Designing a minibinder against bacterial nitrogenase

Target sequence: MCFFVAVFAANNIARGVLKYAHSGGVRLGGLICNSRKVDREVELIETLAKRLNTQMIHFVPRDNIVQHAELRRMTVNEYAPDSNQAKEYATLAEKIINNKNLAIPTPLEMDELEALLVEFGILDDDTKHADIIGKKAEEVPAT

Starting binder sequence: MRILKRLSSSLSKEDLKRGIVEALERAALDDDDDDDDDDDDDIDVLIAWDDDGSIDIFPIRRRR

Computed backbone of the complex, before any changes:
């Protein structure tokens, strides 16, 4: 599942920010959720952000206009400046510029990450989802 | 760990907005990893700040 991989990847980046927070003053300011059109995706990312001692800054809806702009080798702002998607990016940029909520992250341990995924129905005891796609590229069981 | 965009705190507000929007559109396209025509190819974004106020934008990549 996309959430399984993204949750682990976000946690790994938070570990990196933590490492440099001690030595270099780097702070985590938040997560941005790009929509996957799945149930409870916003709730999951908000919960993860809380566990990491940060916030979800903004949710970006999924819109095919991004692909249409790419086909024309244009940004969304160039291709469709009045579109809802262009407005979403502008709103998000303003939120980022004005963000004062900076924190030292608290990365999760593996069992905490797994518990979170179980809570949201992404990881289940009867589904050993081979959907851990980034890690189990070759799943060929012997017969 | 790969930075998608680093934006200096010395940029004008207009330049800063333009840089952020460009980085976010790039993250939404996810064309660096080549498996992006499927529902499992979305990239979320993590945003961090340096002590001088510079903004670091990180893609949360599914694959390494």
């Amino acid at each position: 599942m996309c959430f399984f991989v993204a949750v682990f990847a976000a946690n790994n980046i938070a570990r990196g920010v933590l490492k440099y927070a001690h030595s270099g003053g780097v702070r985590l300011g938040g997560l941005i959720c790009n929509s996957r059109k799945v149930d409870r995706e916003v709730e999951l990312i908000e919960t993860l952000a809380k566990r990491l001692n940060t916030q979800m800054i903004h949710f970006v809806p999924r819109d095919n206009i991004v692909q249409h702009a790419e086909l024309r080798r244009m940004t969304v702002n160039e291709y469709a400046p009045d579109s809802n998607q262009a407005k979403e990016y502008a709103t998000l940029a303003e939120k980022i510029i004005n963000n004062k909520n900076l924190a030292i992250p608290t990365p999760l341990e593996m069992d905490e990450l797994e518990a979170l995924l179980v809570e949201f129905g992404i990881l289940d005891d009867d589904t050993k989802h081979a959907d851990i796609i980034g890690k189990k590229a070759e799943e060929v069981p012997a017969t | 760990m790969r930075i998608l965009k680093r934006l200096s705190s010395s940029l004008s507000k207009e330049d800063l907005k333009r840089g952020i929007v460009e980085a976010l559109e790039r993250a939404a396209l996810d064309d660096d990893d080549d498996d992006d025509d499927d529902d499992d190819d979305d990239i979320d974004v993590l945003i961090a700040w340096d002590d001088d106020g510079s903004i670091d934008i990180f893609p949360i990549r599914r694959r390494r």

Every structure here, and every verdict on binding, comes from computation rather than experiment.

1. Q: In the binder, Ile20 rests against the target's Ala93, Ile96 and Ile97, Asp51 meets target Gly25, and Arg61 grazes target Val5 and Ala9. What does I20L/D51Y/R61E do? A: It is predicted to leave binding about the same, so the parent sequence stays. Leu20 keeps the same three partners, while Tyr51 and Glu61 only brush the target. The patch under position 20 seems to accept either branched hydrocarbon.

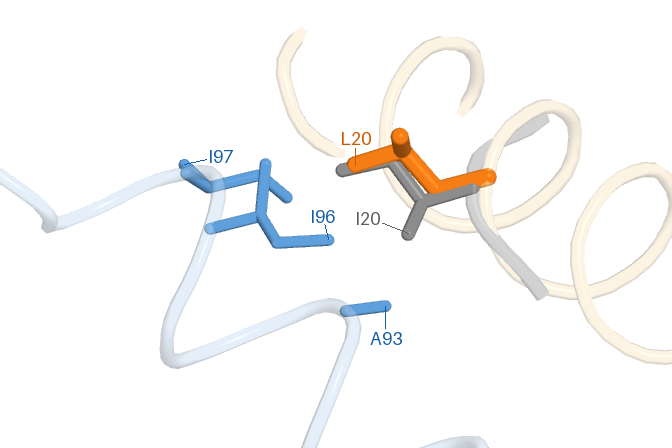
I20L beside target Ala93, Ile96 and Ile97, with the old side chain in gray, the new one in orange and target residues in blue. The close-ups each come from a single predicted structure, whose polar contacts are dashed; only those that persist from model to model count as bonds in the text.

2. Q: Binder Met1 touches target Ile13 and Gly16, Leu24 lies on target Tyr89 and Leu92, and Asp38 has no steady partner. How does M1I/L24F/D38N fare? A: No real change in binding is predicted, and the mutations are dropped. Phe24 additionally reaches target Ile32 and Ile96, Ile1 keeps only Ile13, and Asn38 stays free. The aromatic ring fits, but its wider reach brings no net gain in this combination.

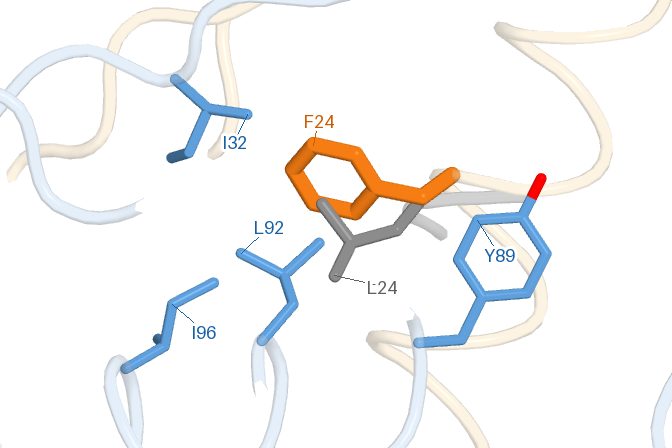
L24F with target Ile32, Tyr89, Leu92 and Ile96.

3. Q: Binder Leu29 sits against target Val66 and Glu70, Asp51 against Gly25, and Ile60 against Ala6, Ala9, Ala10 and Ile13. What follows from L29G/D51N/I60T? A: Predicted binding holds level, and the parent sequence is retained. Gly29 and Asn51 hardly reach the target, and Thr60 keeps only Ala10, which binder Leu46 now also touches. These loop contacts may contribute little.

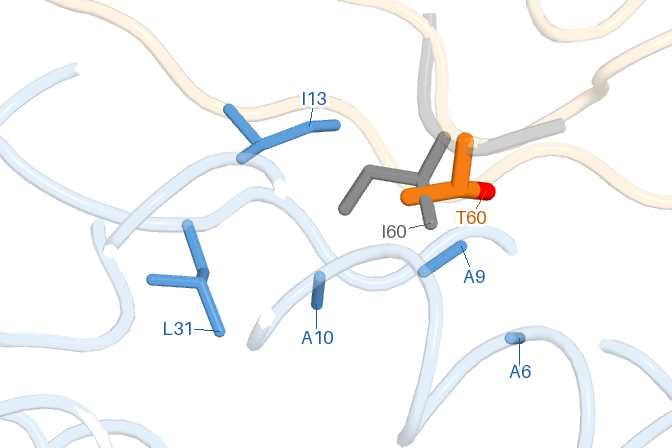
I60T with target Ala6, Ala9, Ala10, Ile13 and Leu31.

4. Q: Asp40, in the binder's acidic loop, just skims target Cys2. What happens with D40G? A: The mutation is predicted to make little difference to binding and is not kept. Gly40 has no lasting contact, so there is probably little to lose here in this parent sequence.

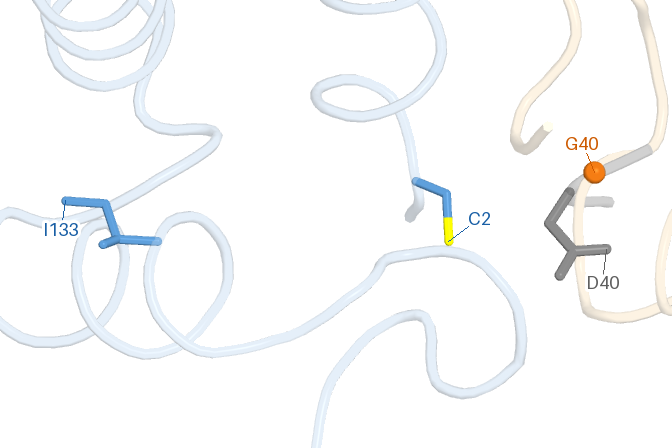
D40G with target Cys2 and Ile133.

5. Q: Lys13, on the binder's helix, forms a salt bridge with target Glu94. What is the effect of K13R? A: Binding is predicted to stay much as it is, and the parent sequence stands. Arg13 makes the same bridge, suggesting that either positive side chain serves.

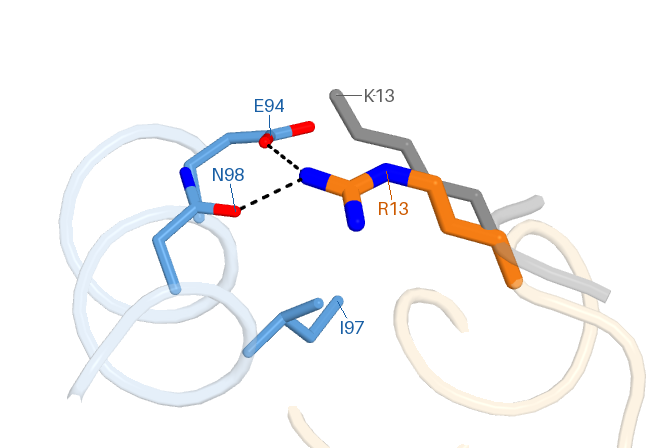
K13R with target Glu94, Ile97 and Asn98.

6. Q: Binder Asp44 hydrogen-bonds to the backbone of target Asn34 and pairs with Arg36. Ala48 lightly touches target Val17 and the stretch from Val26 to Gly29, and Pro59 grazes target Ile13. Where does D44N/A48G/P59A lead? A: This set is predicted to impair binding and is discarded. The binder no longer has a reliable modelled placement, so new contacts cannot be read. A flexible glycine might loosen the strand that pairs with the target, but this round cannot separate the three mutations.

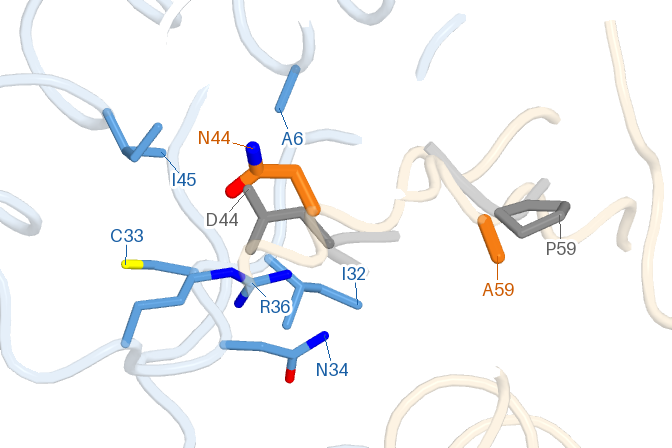
D44N and P59A with target Ala6, Ile32, Cys33, Asn34, Arg36 and Ile45.

7. Q: Binder Leu16 leans on target Ile97, Ile20 on Ala93, Ile96 and Ile97, and Asp39 barely reaches Cys2. What comes of L16N/I20T/D39T? A: The trio is predicted to impair binding severely, so the parent sequence remains. The model cannot place the binder with any certainty. Asparagine and threonine put polar groups against a hydrophobic patch, and both favor helices less than the residues they replace. That is the likely cause, though neither is tested alone.

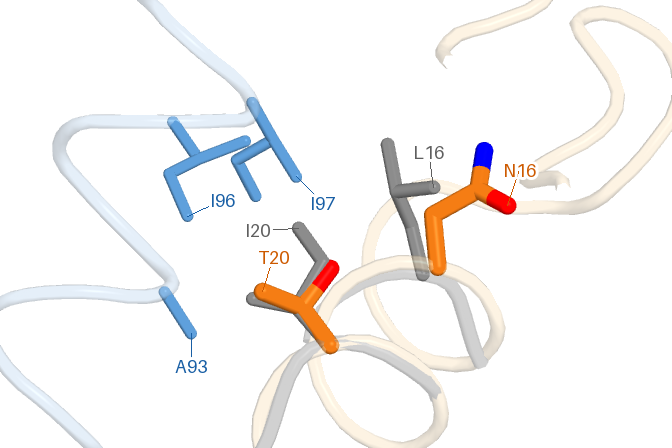
I20T and L16N with target Ala93, Ile96 and Ile97.

8. Q: Binder Lys17 bridges to target Glu94 and lies along Ile97. How does K17Q compare? A: Predicted binding scarcely moves, and the mutation is set aside. Gln17 gives up both contacts and touches target Ala93, while binder Glu22 picks up Thr75. The salt bridge appears dispensable, perhaps because water competes for such charges.

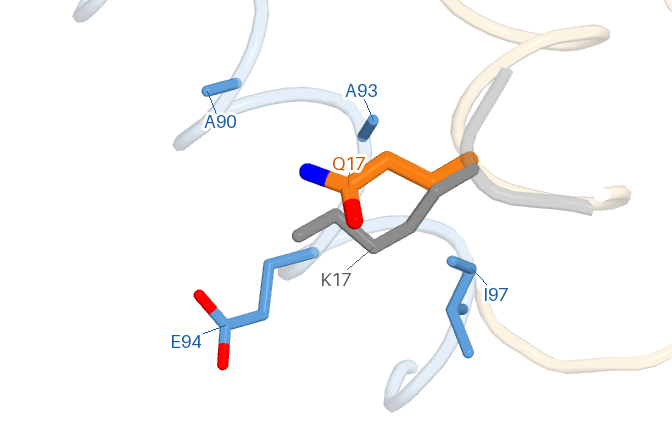
K17Q with target Ala90, Ala93, Glu94 and Ile97.

9. Q: Binder Glu25 contacts target Thr75, Val76 and Tyr89, and hydrogen-bonds to the backbone of Val76 and Asn77. What does E25Q bring? A: It is predicted to improve binding, and the mutant becomes the parent sequence. Gln25 nestles among target Val66, Glu70, Thr75 and Tyr89, hydrogen-bonding to Glu70 and the backbone of Met74 and Val76. Binder Arg18 also gains a salt bridge with target Glu78. An amide can both donate and accept hydrogen bonds, and it removes a negative charge near Glu70, which plausibly explains the gain.

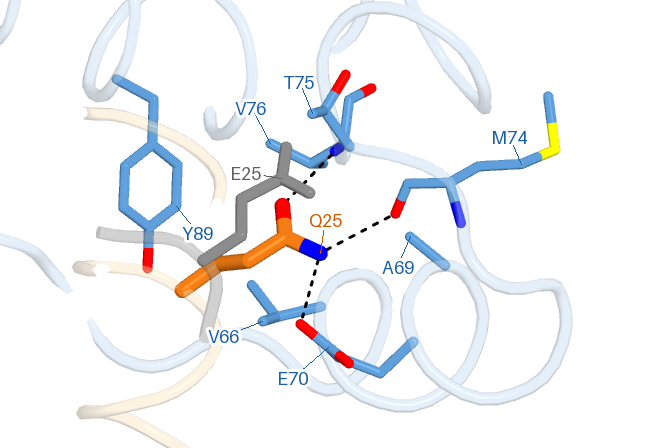
E25Q with target Val66, Ala69, Glu70, Met74, Thr75, Val76 and Tyr89.

10. Q: Binder Ile43 makes a backbone hydrogen bond to target Asn34 and touches Asn34 and Arg36. Ala48 and Asp50 only skim the target around Val26. What is the result of I43L/A48L/D50Y? A: Together they are predicted to impair binding, and none is kept. Leu48 presses on target Val17, Val26 and Leu28, Tyr50 meets Val26, and Leu43 retains only the hydrogen bond. Meanwhile binder Ile55 loses target Ile96, and Phe58 loses Ile13. The added bulk may lever the neighboring strand away.

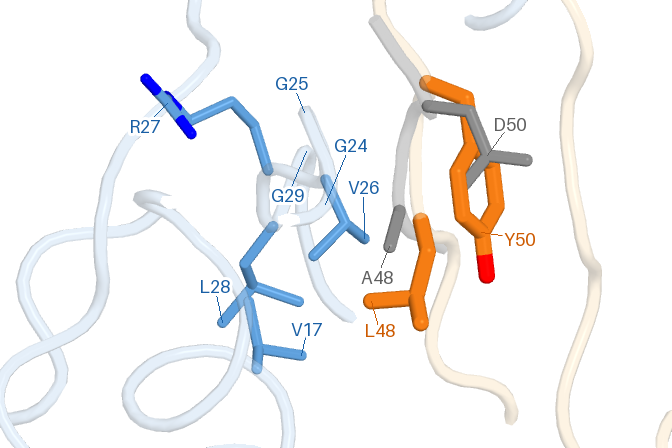
A48L and D50Y with target Val17 and the stretch from Gly24 to Gly29.

11. Q: Binder Gln25 hydrogen-bonds to target Glu70, Met74 and Val76, Asp42 grazes Arg36, and the binder's Arg62 touches target Val5. How does Q25W/D42E/R62D turn out? A: The combination is predicted to impair binding, leaving the parent sequence in place. Trp25 lies on target Glu70, Met74 and Thr75 without those hydrogen bonds. Glu42 bridges to the target's Arg62, and Asp62 touches target Met1 and Val5. Losing the glutamine's polar network is a likely cost, though the other mutations may contribute.

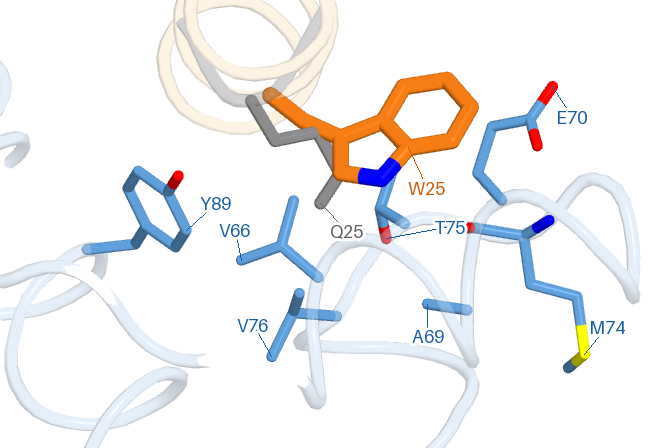
Q25W with target Val66, Ala69, Glu70, Met74, Thr75, Val76 and Tyr89.

12. Q: Binder Lys13 pairs with target Glu94, Asp42 barely meets Arg36, and Ile43 rests on Asn34 and Arg36, with a backbone hydrogen bond to Asn34. What about K13R/D42I/I43S? A: These mutations are predicted to improve binding, and all enter the parent sequence. Arg13 keeps the bridge and adds target Ile97 and Asn98. Ile42 settles against target Asn34 and Arg62, its backbone bonding to Arg36, while Ser43 keeps the bond to Asn34. Since K13R alone is neutral in round 5, the gain probably involves the loop pair, where a hydrophobic side chain moves along by one position.

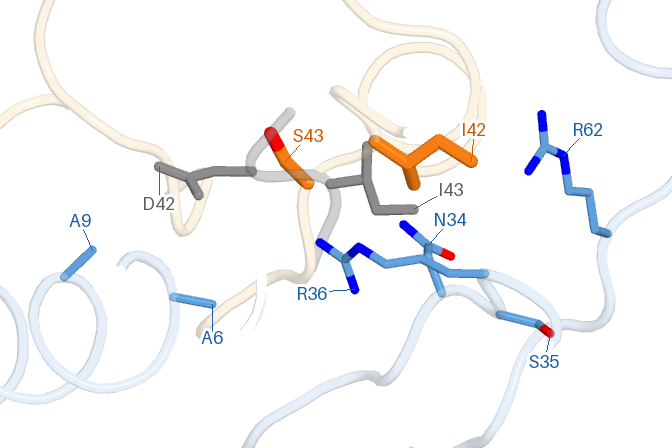
I43S and D42I with target Ala6, Ala9, Asn34, Ser35, Arg36 and Arg62.

13. Q: Binder Leu24 touches target Ile32, Tyr89 and Leu92, Asp41 has no steady partner, and Asp44 bonds to the Asn34 backbone and pairs with Arg36. What does L24T/D41G/D44M produce? A: The set is predicted to improve binding and is carried forward. Met44 trades the polar contacts for a hydrophobic pocket of target Ala6, Val7, Ala10, Ile45 and Leu48. Thr24 keeps only Leu92, and Gly41 brushes Arg36 and Val38. Binder Asp38 and Asp39 now engage target Phe4. Burying the methionine is an attractive explanation, perhaps helped by glycine letting the loop turn, but no mutation is isolated.

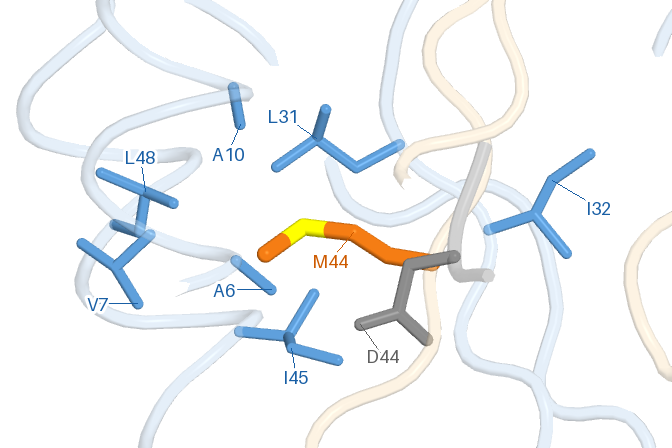
D44M with target Ala6, Val7, Ala10, Leu31, Ile32, Ile45 and Leu48.

14. Q: Binder Met1 now has no steady contact, Leu46 lies on target Ile13, Leu28 and Leu31, and Ile60 on Ala6, Ala10 and Ile13. How does M1Q/L46V/I60A do? A: The prediction is for essentially unchanged binding, so the parent sequence is kept. Val46 touches target Ala10, Ile13 and Leu31, Ala60 touches Ala6, Ala9 and Ala10, and Gln1 reaches Ala9 and Ile13. Smaller nonpolar side chains seem able to cover this surface adequately.

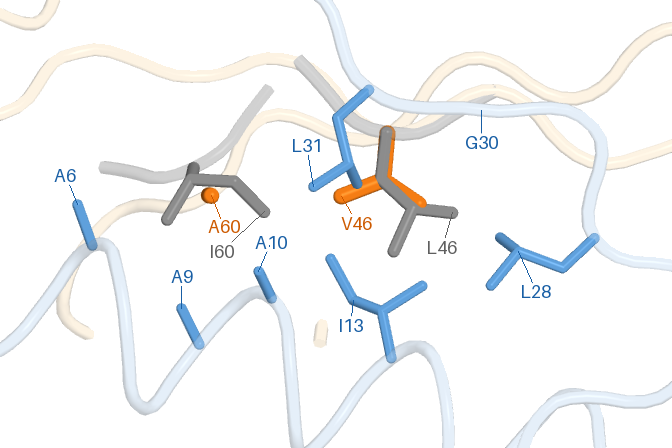
L46V and I60A with target Ala6, Ala9, Ala10, Ile13, Leu28, Gly30 and Leu31.

15. Q: Ala28, at the end of the binder's helix, touches target Asn34. What does A28M change? A: It is predicted to have no appreciable effect on binding and is not adopted. Met28 extends to target Val60 and Arg62, and its backbone hydrogen-bonds to that arginine. The contacts do not explain why no gain follows.

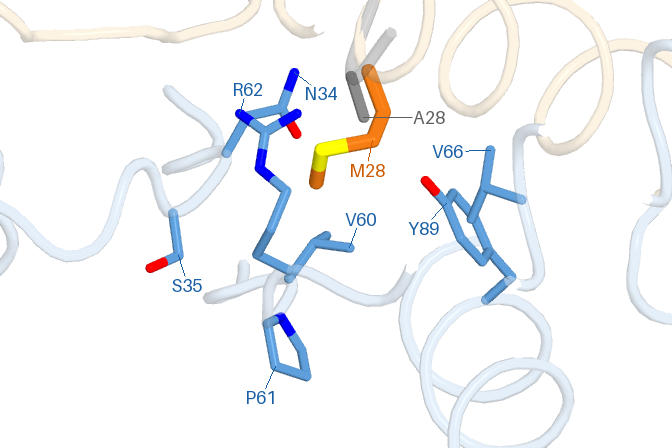
A28M with target Asn34, Ser35, Val60, Pro61, Arg62, Val66 and Tyr89.

16. Q: Binder Arg13 now only grazes target Glu94, Ile97 and Asn98. Asp30 pairs with target Arg62, and Asp38 touches Phe3 and bonds backbone to backbone with Phe4. What is the outcome of R13K/D30E/D38E? A: Binding is predicted to remain about level, and the parent sequence stands. Lys13 restores the Glu94 bridge, Glu30 loses its partner, and Glu38 keeps the backbone bond. These charge pairs may be minor, or their changes may cancel.

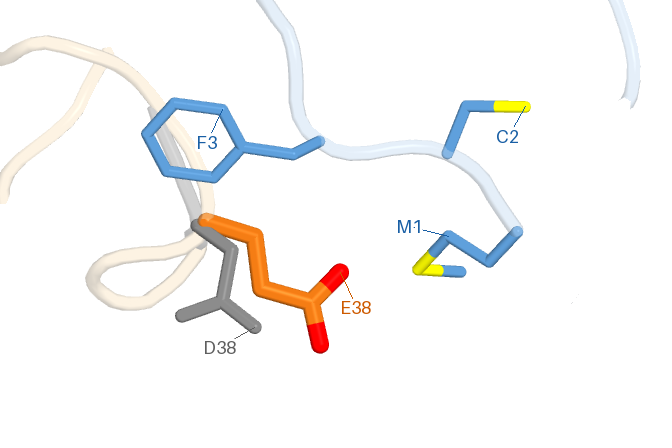
D38E with target Met1, Cys2 and Phe3.

The best design is the one from round 13, carrying K13R/L24T/E25Q/D41G/D42I/I43S/D44M. It is predicted to bind far better than the starting design, with a confidently modelled interface.

Final binder sequence: MRILKRLSSSLSREDLKRGIVEATQRAALDDDDDDDDDDDGISMVLIAWDDDGSIDIFPIRRRR

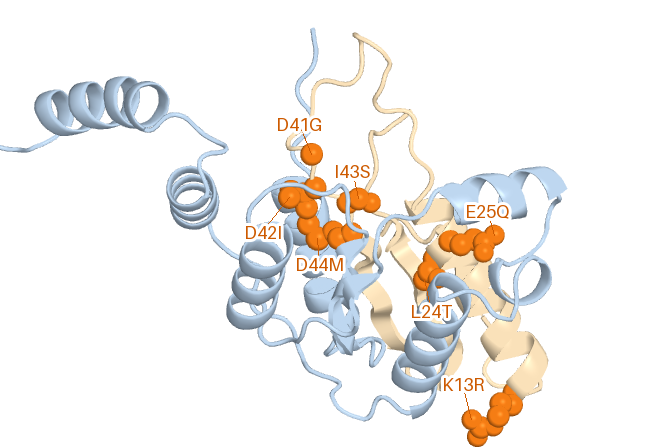
The final complex, with the target in pale blue, the binder in pale orange and side chains that differ from the start as orange spheres.

What does this target want from a binder? The predictions favor a strand whose Val45, Ile47 and Trp49 pair backbones with the target between Arg27 and Ile32, alongside a helix that lays hydrophobic side chains at 16 and 20 on target Ala93, Ile96 and Ile97. At binder position 25 they favor glutamine, which can hydrogen-bond to target Glu70 and the nearby backbone. This is the only gain traced to a single mutation. They also favor designs with nonpolar side chains at 42 and 44, reaching toward target Ala6 and Ile45, accompanied by small residues at 41 and 43.

Binder positions 24, 46 and 60 tolerate a range of sizes, and the salt bridges to target Glu94 appear optional. The changes to avoid, each seen only in combination, are polar residues at 16 and 20, tryptophan at 25, glycine at 48, and added bulk at 48 and 50. Extra contacts alone do not reliably improve predicted binding.